Interviewer: The target is tRNA threonylcarbamoyladenosine biosynthesis protein TsaE, from Bacteroidota.

Its sequence is: MIELEIYFDYSEIDKAAKKFLEAIDSRKIFAFSGDLGAGKTTFITALCKALGVYETITSPTYSIIQEYKTGENQTIFHIDLYRIKSKQEAIDAGVEDCLLSNELCMVEWPERAPEIFPVSAVFSQMIILSDTKRKLIIQLPA

The starting minibinder is: NDEDLEEFTEADKRYYEDLQRRLRENPGGGPAVRRLREQYAEILAKLLRYLRDVAPREQREALRQQ

Computed backbone of the complex, before any changes:
């Protein structure tokens, strides 16, 4: 397991997103832990922008899954597990199907259903350093 | 109390990595693979609890020293 760290100020979030995408290379599943308000959705928005999604990104807290298309017609699933109470709820909502689809998946609150993730998933933790500064800790599978 | 904080040790890291490797080498199904997936889910849950519970505490300590 390789641990990487990215420090950024929000004014540099686009650079941080590109740095993240370079570090994960060909990986498809990106899961983010962190407190409410830590910046997970904001960072996922920056990632989607770097991948060519130009529509507004909002967290799918109630719908659980939202689908986006890049300018090159690649699919991105944005998944929010905040309201999920069990593995079975995640399966019933279609989350496992998304994770097995070989499409890009960006997941918030992975600790709500750890059992559903394949070994290829990249887990990250968003840490608040100040009002405008964050630290992202990235756990790359070996 | 510090006894309630769950560390993710070097042994835990090696176990996590071994389970990932064994699952990659055994992409099929069956009882043995199902048991490997259960073990993997347990160690992954431990990792995610560590990231939730320990990493924020370490960052709060660093901020107090600024």

Designer: All structures and binding effects here are computed rather than measured, so they may be mistaken.

Interviewer: What does L63A, near the end of the binder's second helix, do?

Designer: Predicted binding stays about the same. The leucine rests against the target's L129, and alanine has much less reach, though the model cannot place this candidate with confidence. The unchanged outcome suggests that the leucine contact matters little. The starting design remains the baseline.

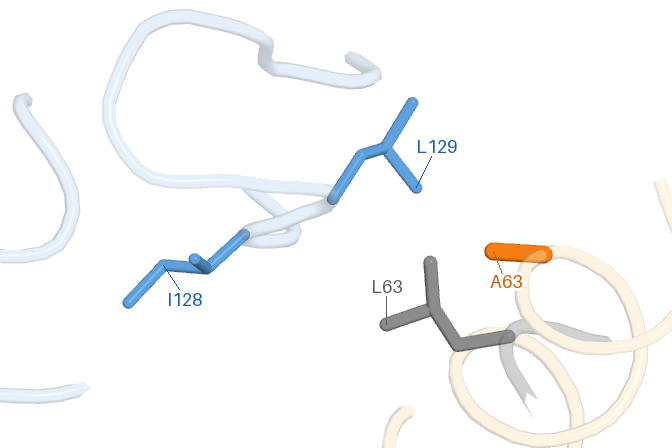
Binder mutation L63A is overlaid on the earlier pose, with the old side chain gray, the new one orange and target residues I128 and L129 blue. Each close-up shows one of several predicted models, with close polar atoms joined by dashes; a bond that most other predictions lack is treated as absent in the text.

Interviewer: And Y15H, in the first helix?

Designer: By the model, it is about as likely to bind as the baseline. Neither tyrosine nor histidine makes a lasting contact with the target, which probably explains why exchanging the rings has so little effect. The mutation is not kept.

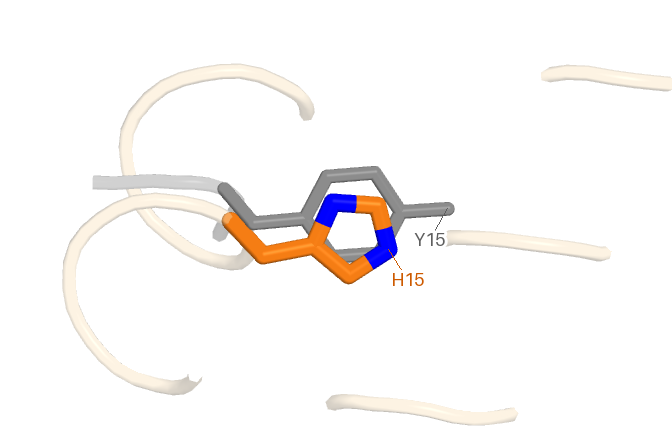
Binder mutation Y15H, with no target residue near enough to draw.

Interviewer: How about Y16E and L51K, one in each helix?

Designer: That candidate is predicted to bind worse. The binder's Y16 lies against the target's M1, while its L51 just grazes the target's Q125 and Q139. Both mutations put a charge where a largely nonpolar side chain meets the target, which may be costly. With no reliable pose, I cannot say where they settle or which does the harm.

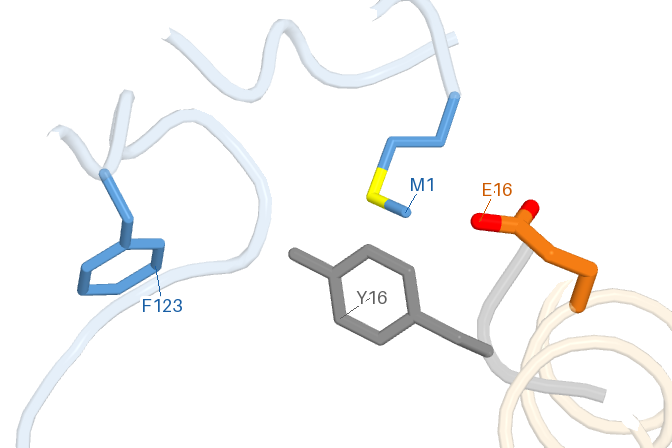
Binder mutation Y16E, overlaid on the earlier pose beside target residues M1 and F123.

Interviewer: What happens with Y50H and Q59E, both in the second helix?

Designer: The pair is predicted to bind better and becomes the baseline. Binder position 50 has no stable contact either way. At 59, glutamine leans on the target's I127, whereas glutamate sits near the target's D35, a normally unfavorable meeting of like charges.

Nearby, however, the binder's E58 gains a salt bridge to the target's K135 and packing against I127. The binder's A62 takes over from L63 against the target's L129, and its L48 loses the target's P114. The new contacts may outweigh the costs, but neither mutation can be credited alone.

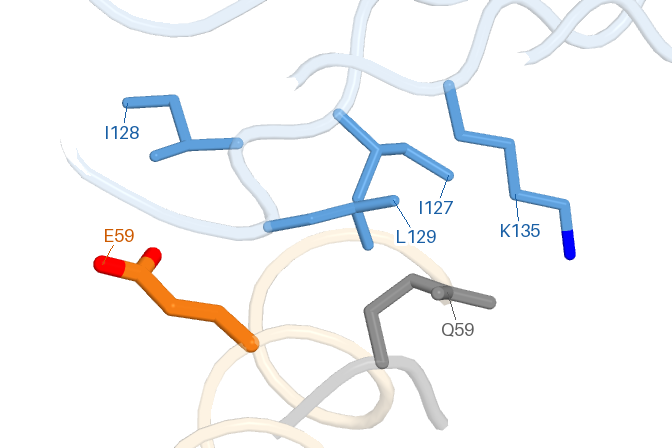
Binder mutation Q59E with target residues I127, I128, L129 and K135.

Interviewer: What about the neighboring mutations E58K and E59P?

Designer: Together they make the design far less likely to bind, by the model, and its placement is uncertain. Lysine puts a positive charge where the binder's E58 pairs with the target's positive K135. Proline removes the like charge near the target's D35, but it lacks the backbone hydrogen that a helix uses for bonding. Either repulsion or a disturbed helix could explain the loss.

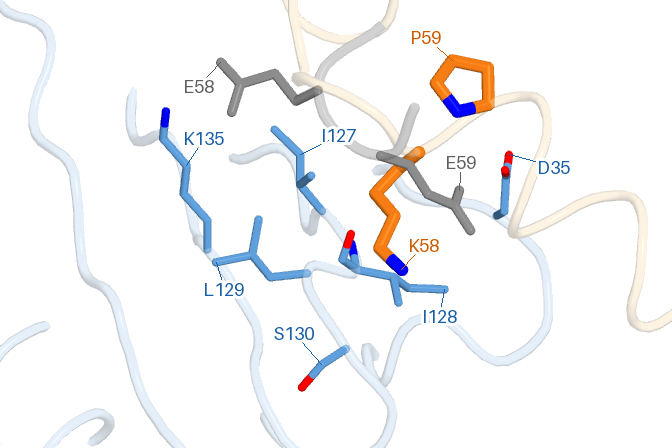
Binder mutations E58K and E59P, overlaid on the earlier pose near target residues including D35, I127 and K135.

Interviewer: How does Y16V fare?

Designer: Predicted binding is worse, so tyrosine stays. Its ring covers the target's M1, and the valine candidate has no dependable pose. Valine is hydrophobic but short, and less comfortable in a helix. Since the candidate carrying Y16E also falls behind, I infer that this spot suits a large aromatic side chain.

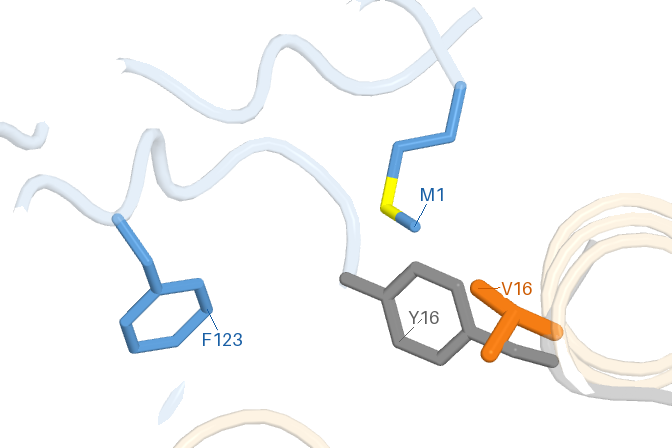
Binder mutation Y16V with target residues M1 and F123.

Interviewer: And F8M, in the loop before the binder's first helix?

Designer: The model makes it less likely to bind. The binder's F8 only brushes the target's M1 in this baseline, and the methionine version cannot be positioned confidently. So light a contact does not readily explain the result. Phenylalanine is retained.

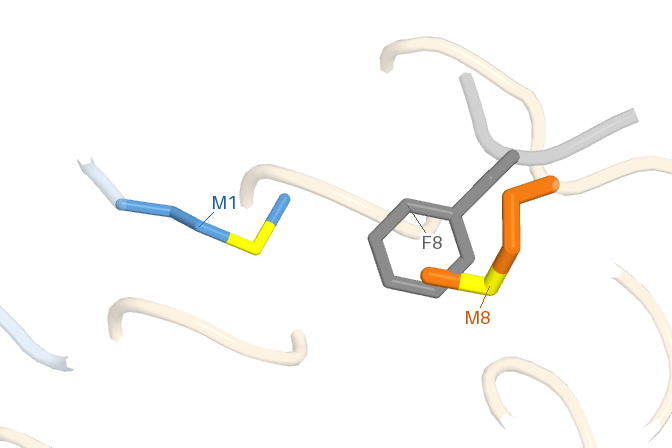
Binder mutation F8M beside target residue M1.

Interviewer: What comes of Q20F, in the first helix?

Designer: It is predicted to bind far worse. The binder's Q20 fits against the target's V119 and P141. Those nonpolar neighbors might seem to invite phenylalanine, but a rigid ring may not fit where a flexible, polar glutamine does. That is an inference, as no trustworthy pose emerges.

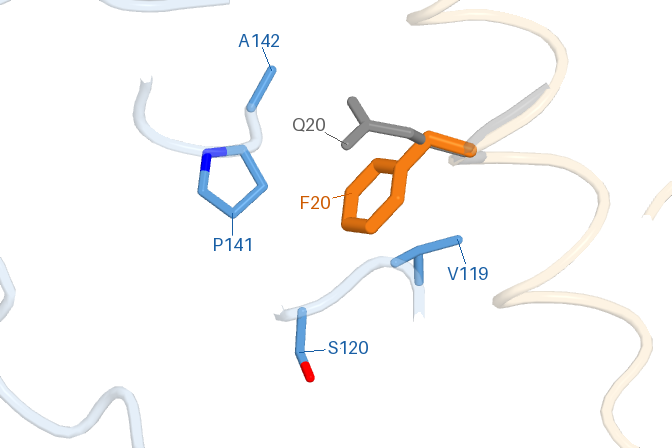
Binder mutation Q20F, overlaid on the earlier pose with target residues V119, S120, P141 and A142.

Interviewer: What do A41N and L51T do in the second helix?

Designer: They leave the candidate far less likely to bind, by the model. In the baseline, the binder's A41 sits against the target's E115, and its L51 against the target's Q125. Asparagine adds polar bulk, threonine shortens a nonpolar side chain, and both favor helices less than the residues they replace. Any of these could matter, and the new arrangement is unresolved.

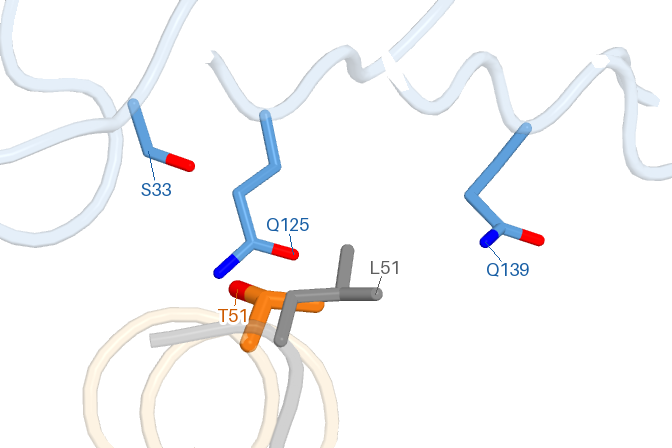
Binder mutation L51T with target residues S33, Q125 and Q139.

Interviewer: And D53S, in the same helix?

Designer: This one is more likely to bind, by the model, and is carried forward. Neither aspartate nor serine holds a steady contact with the target, so the contacts do not explain the gain. Removing a negative charge might help indirectly, but that is speculation.

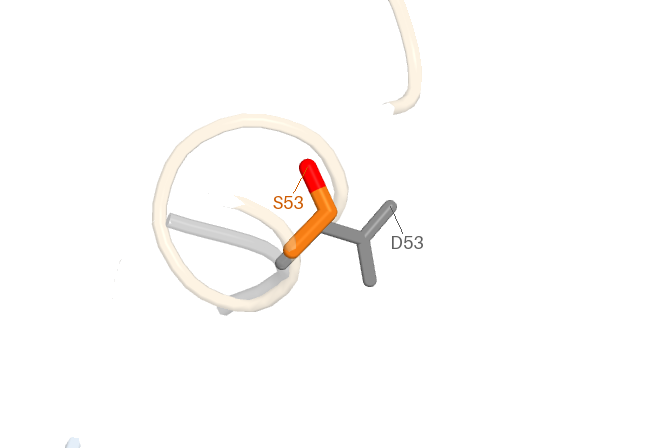
Binder mutation D53S, with no target residue within drawing range.

Interviewer: Two residues along, what does A55I do?

Designer: It is predicted to bind far worse than the new baseline. The binder's A55 nestles against Q125 on a target strand, while the isoleucine candidate has no clear docking position. Alanine probably lets the helix approach closely, and a bulky, branched side chain could hold the two surfaces apart.

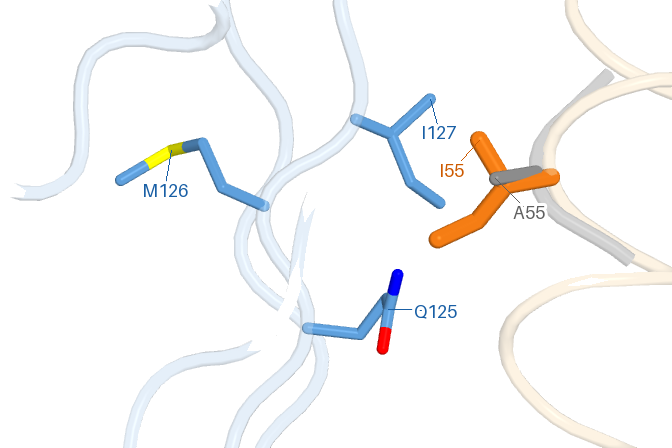
Binder mutation A55I with target residues Q125, M126 and I127.

Interviewer: What about Y40I, earlier in that helix?

Designer: Binding becomes much less likely, by the model. The binder's Y40 presses against V119 in a target loop. Isoleucine keeps the hydrophobic character but gives up the ring's reach and flat face, so shape may be what counts here. The pose is too uncertain to show any replacement contact.

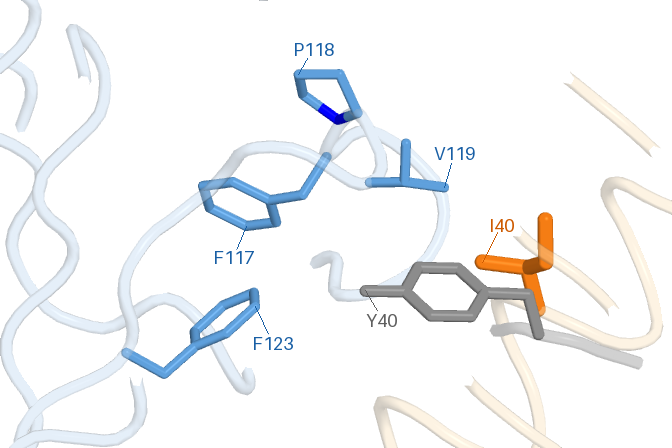
Binder mutation Y40I with target residues F117, P118, V119 and F123.

Interviewer: How does P56R, also in the second helix, turn out?

Designer: It is predicted to bind far better and becomes the baseline. Neither proline nor arginine contacts the target consistently, but their neighbors change. The binder's A55 and E59 gain packing against the target's I127, and its E58 now lies along the target's K135. A salt bridge from the binder's R52 to the target's E111 is lost.

Replacing proline may let the helix take a more regular shape and settle against the target's strands. This candidate cannot tell us whether arginine itself matters.

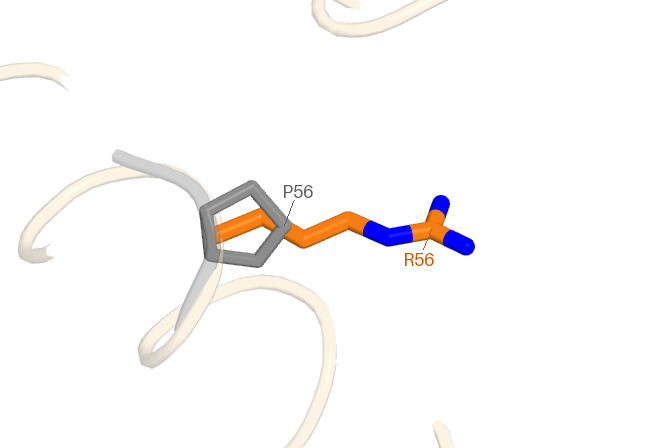
Binder mutation P56R, with no target residue close enough to appear.

Interviewer: What is the effect of E58L?

Designer: The candidate is predicted to bind much worse. The binder's E58 touches the target's I127 and K135 and forms a salt bridge with the lysine. Leucine keeps only the I127 contact. Elsewhere, the binder's F8 loses the target's M1, and its L51 loses the target's Q125. Nonpolar packing apparently cannot replace the charge pair, which also fits the candidate carrying E58K.

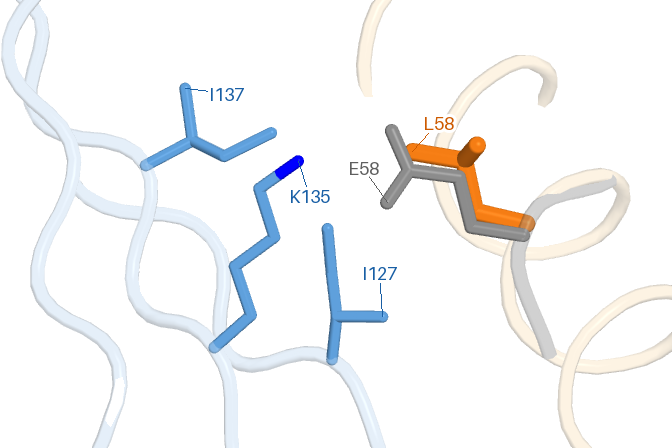
Binder mutation E58L with target residues I127, K135 and I137.

Interviewer: And F8R together with E59Q?

Designer: By the model, that combination is far less likely to bind. Arginine gives up phenylalanine's contact with the target's M1. Glutamine turns the like-charge encounter with the target's D35 into a hydrogen bond and keeps both the packing and the backbone hydrogen bond at the target's I128, but loses I127.

The binder's Q20 gains a hydrogen bond to the target's V119 backbone and its R52 meets the target's G34, while its L48 leaves the target's P110 and E111. Lost packing may outweigh the added hydrogen bonds, though the two mutations' shares cannot be separated.

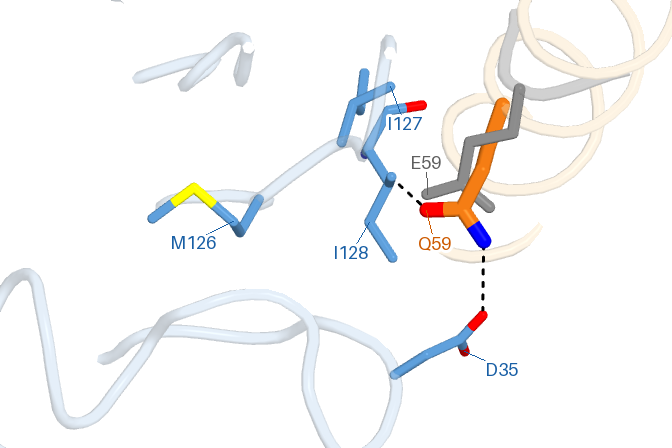
Binder mutation E59Q with target residues D35, M126, I127 and I128.

Interviewer: Back in the first helix, what about Q20I and R24S?

Designer: Predicted binding is far worse. Both original binder residues lean on the target's V119, and the model finds no convincing placement once they change. Isoleucine branches close to the backbone, and serine lacks arginine's long stem, so either could spoil the fit around that valine.

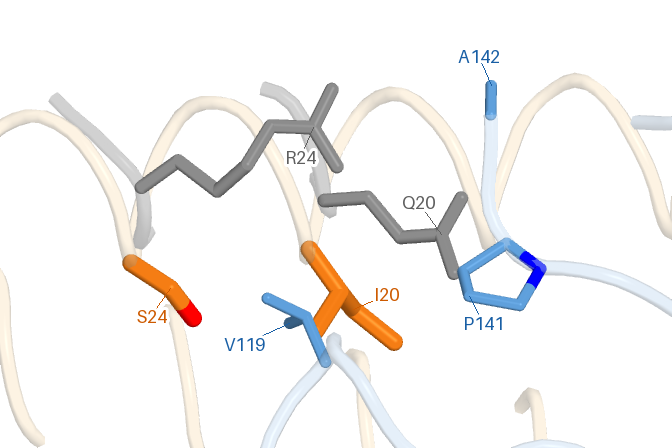
Binder mutations Q20I and R24S, overlaid on the earlier pose with target residues V119, P141 and A142.

Interviewer: How do F8A and L51S fare?

Designer: They make binding much less likely, by the model. Alanine loses the contact with the target's M1. Serine only skims the target's Q125, where leucine covers both Q125 and Q139. The binder's L48 also loses the target's P110.

Two polar contacts appear, a hydrogen bond from the binder's Q20 to the target's V119 backbone and a salt bridge from its R52 to the target's E111. Again, they do not seem to make up for the missing packing.

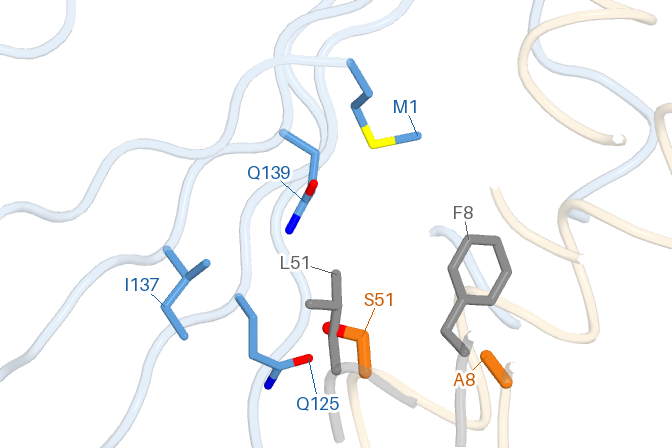
Binder mutations L51S and F8A with target residues M1, Q125, I137 and Q139.

Interviewer: What happens with R37L and A45S, in the second helix?

Designer: That candidate is predicted to bind far worse, with no settled pose. The binder's R37 donates hydrogen bonds to the target's backbone at E115 and F117, which a leucine side chain cannot do. The binder's A45 has only a glancing contact with the target's P114. I suspect the lost arginine, but the pair cannot establish that.

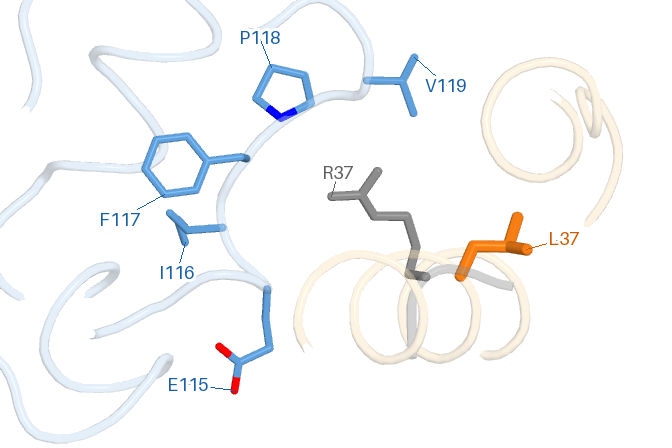
Binder mutation R37L, overlaid on the earlier pose beside target residues E115 through V119.

Interviewer: And R37L by itself?

Designer: It too is far less likely to bind, by the model. Leucine makes no lasting target contact, the hydrogen bonds to the target's E115 and F117 disappear, and the binder's distant E58 loses its packing against the target's K135. R37L is therefore enough for a large predicted loss, probably because arginine anchors this part of the interface. The effect of A45S alone remains unknown.

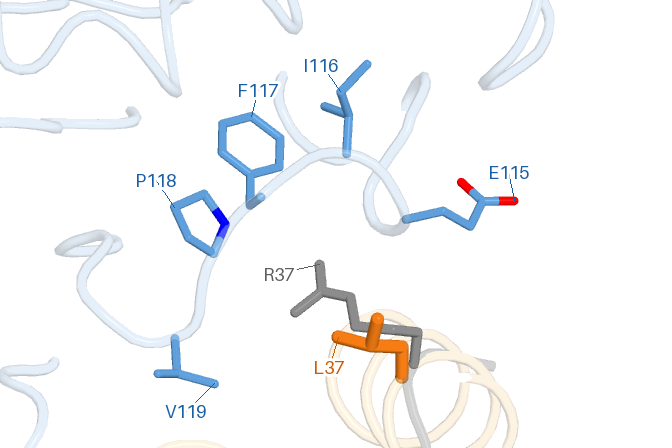
Binder mutation R37L with target residues E115, I116, F117, P118 and V119.

Interviewer: Which design comes out best overall?

Designer: The one carrying Y50H, D53S, P56R and Q59E. It is predicted to bind far better than the start, and its interface is modelled with confidence.

Its sequence is: NDEDLEEFTEADKRYYEDLQRRLRENPGGGPAVRRLREQYAEILAKLLRHLRSVARREEREALRQQ

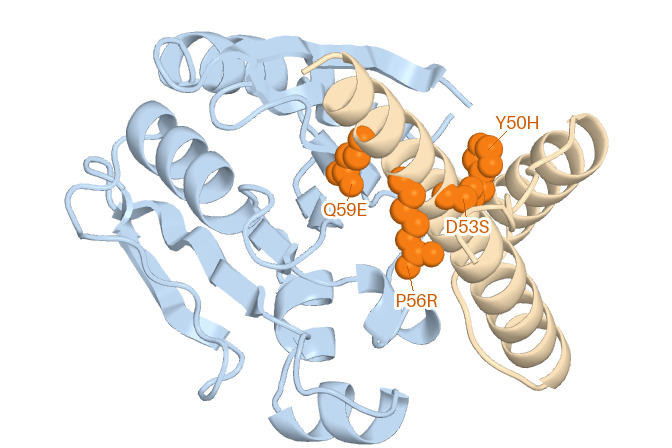
The whole final complex, with the target pale blue, the binder pale orange and the side chains that differ from the start as orange spheres.

Interviewer: So what does this target want from a binder?

Designer: The predictions favor well-fitted packing supported by specific polar anchors. Around the target's M1, they prefer aromatic rings at binder positions 8 and 16. Around its V119, they favor the binder's Y40 ring and flexible Q20, with L23 and R24 alongside. The binder's L44 and L48 cover the target's F123 and nearby prolines, though neither is varied. Against the target's Q125, the preference is for a small alanine at binder position 55 and, judging only from paired mutations, leucine at 51.

The favored anchors are the binder's R37, bonding to the target's backbone at E115 and F117, and its E58, pairing with the target's K135. Binder positions without steady contacts matter too: serine is preferred over aspartate at 53, and arginine strongly over proline at 56.

The predictions argue against replacing either anchor with leucine, adding bulk at binder position 55, trimming the aromatic rings that meet the target and, probably, placing proline in the later part of the second helix.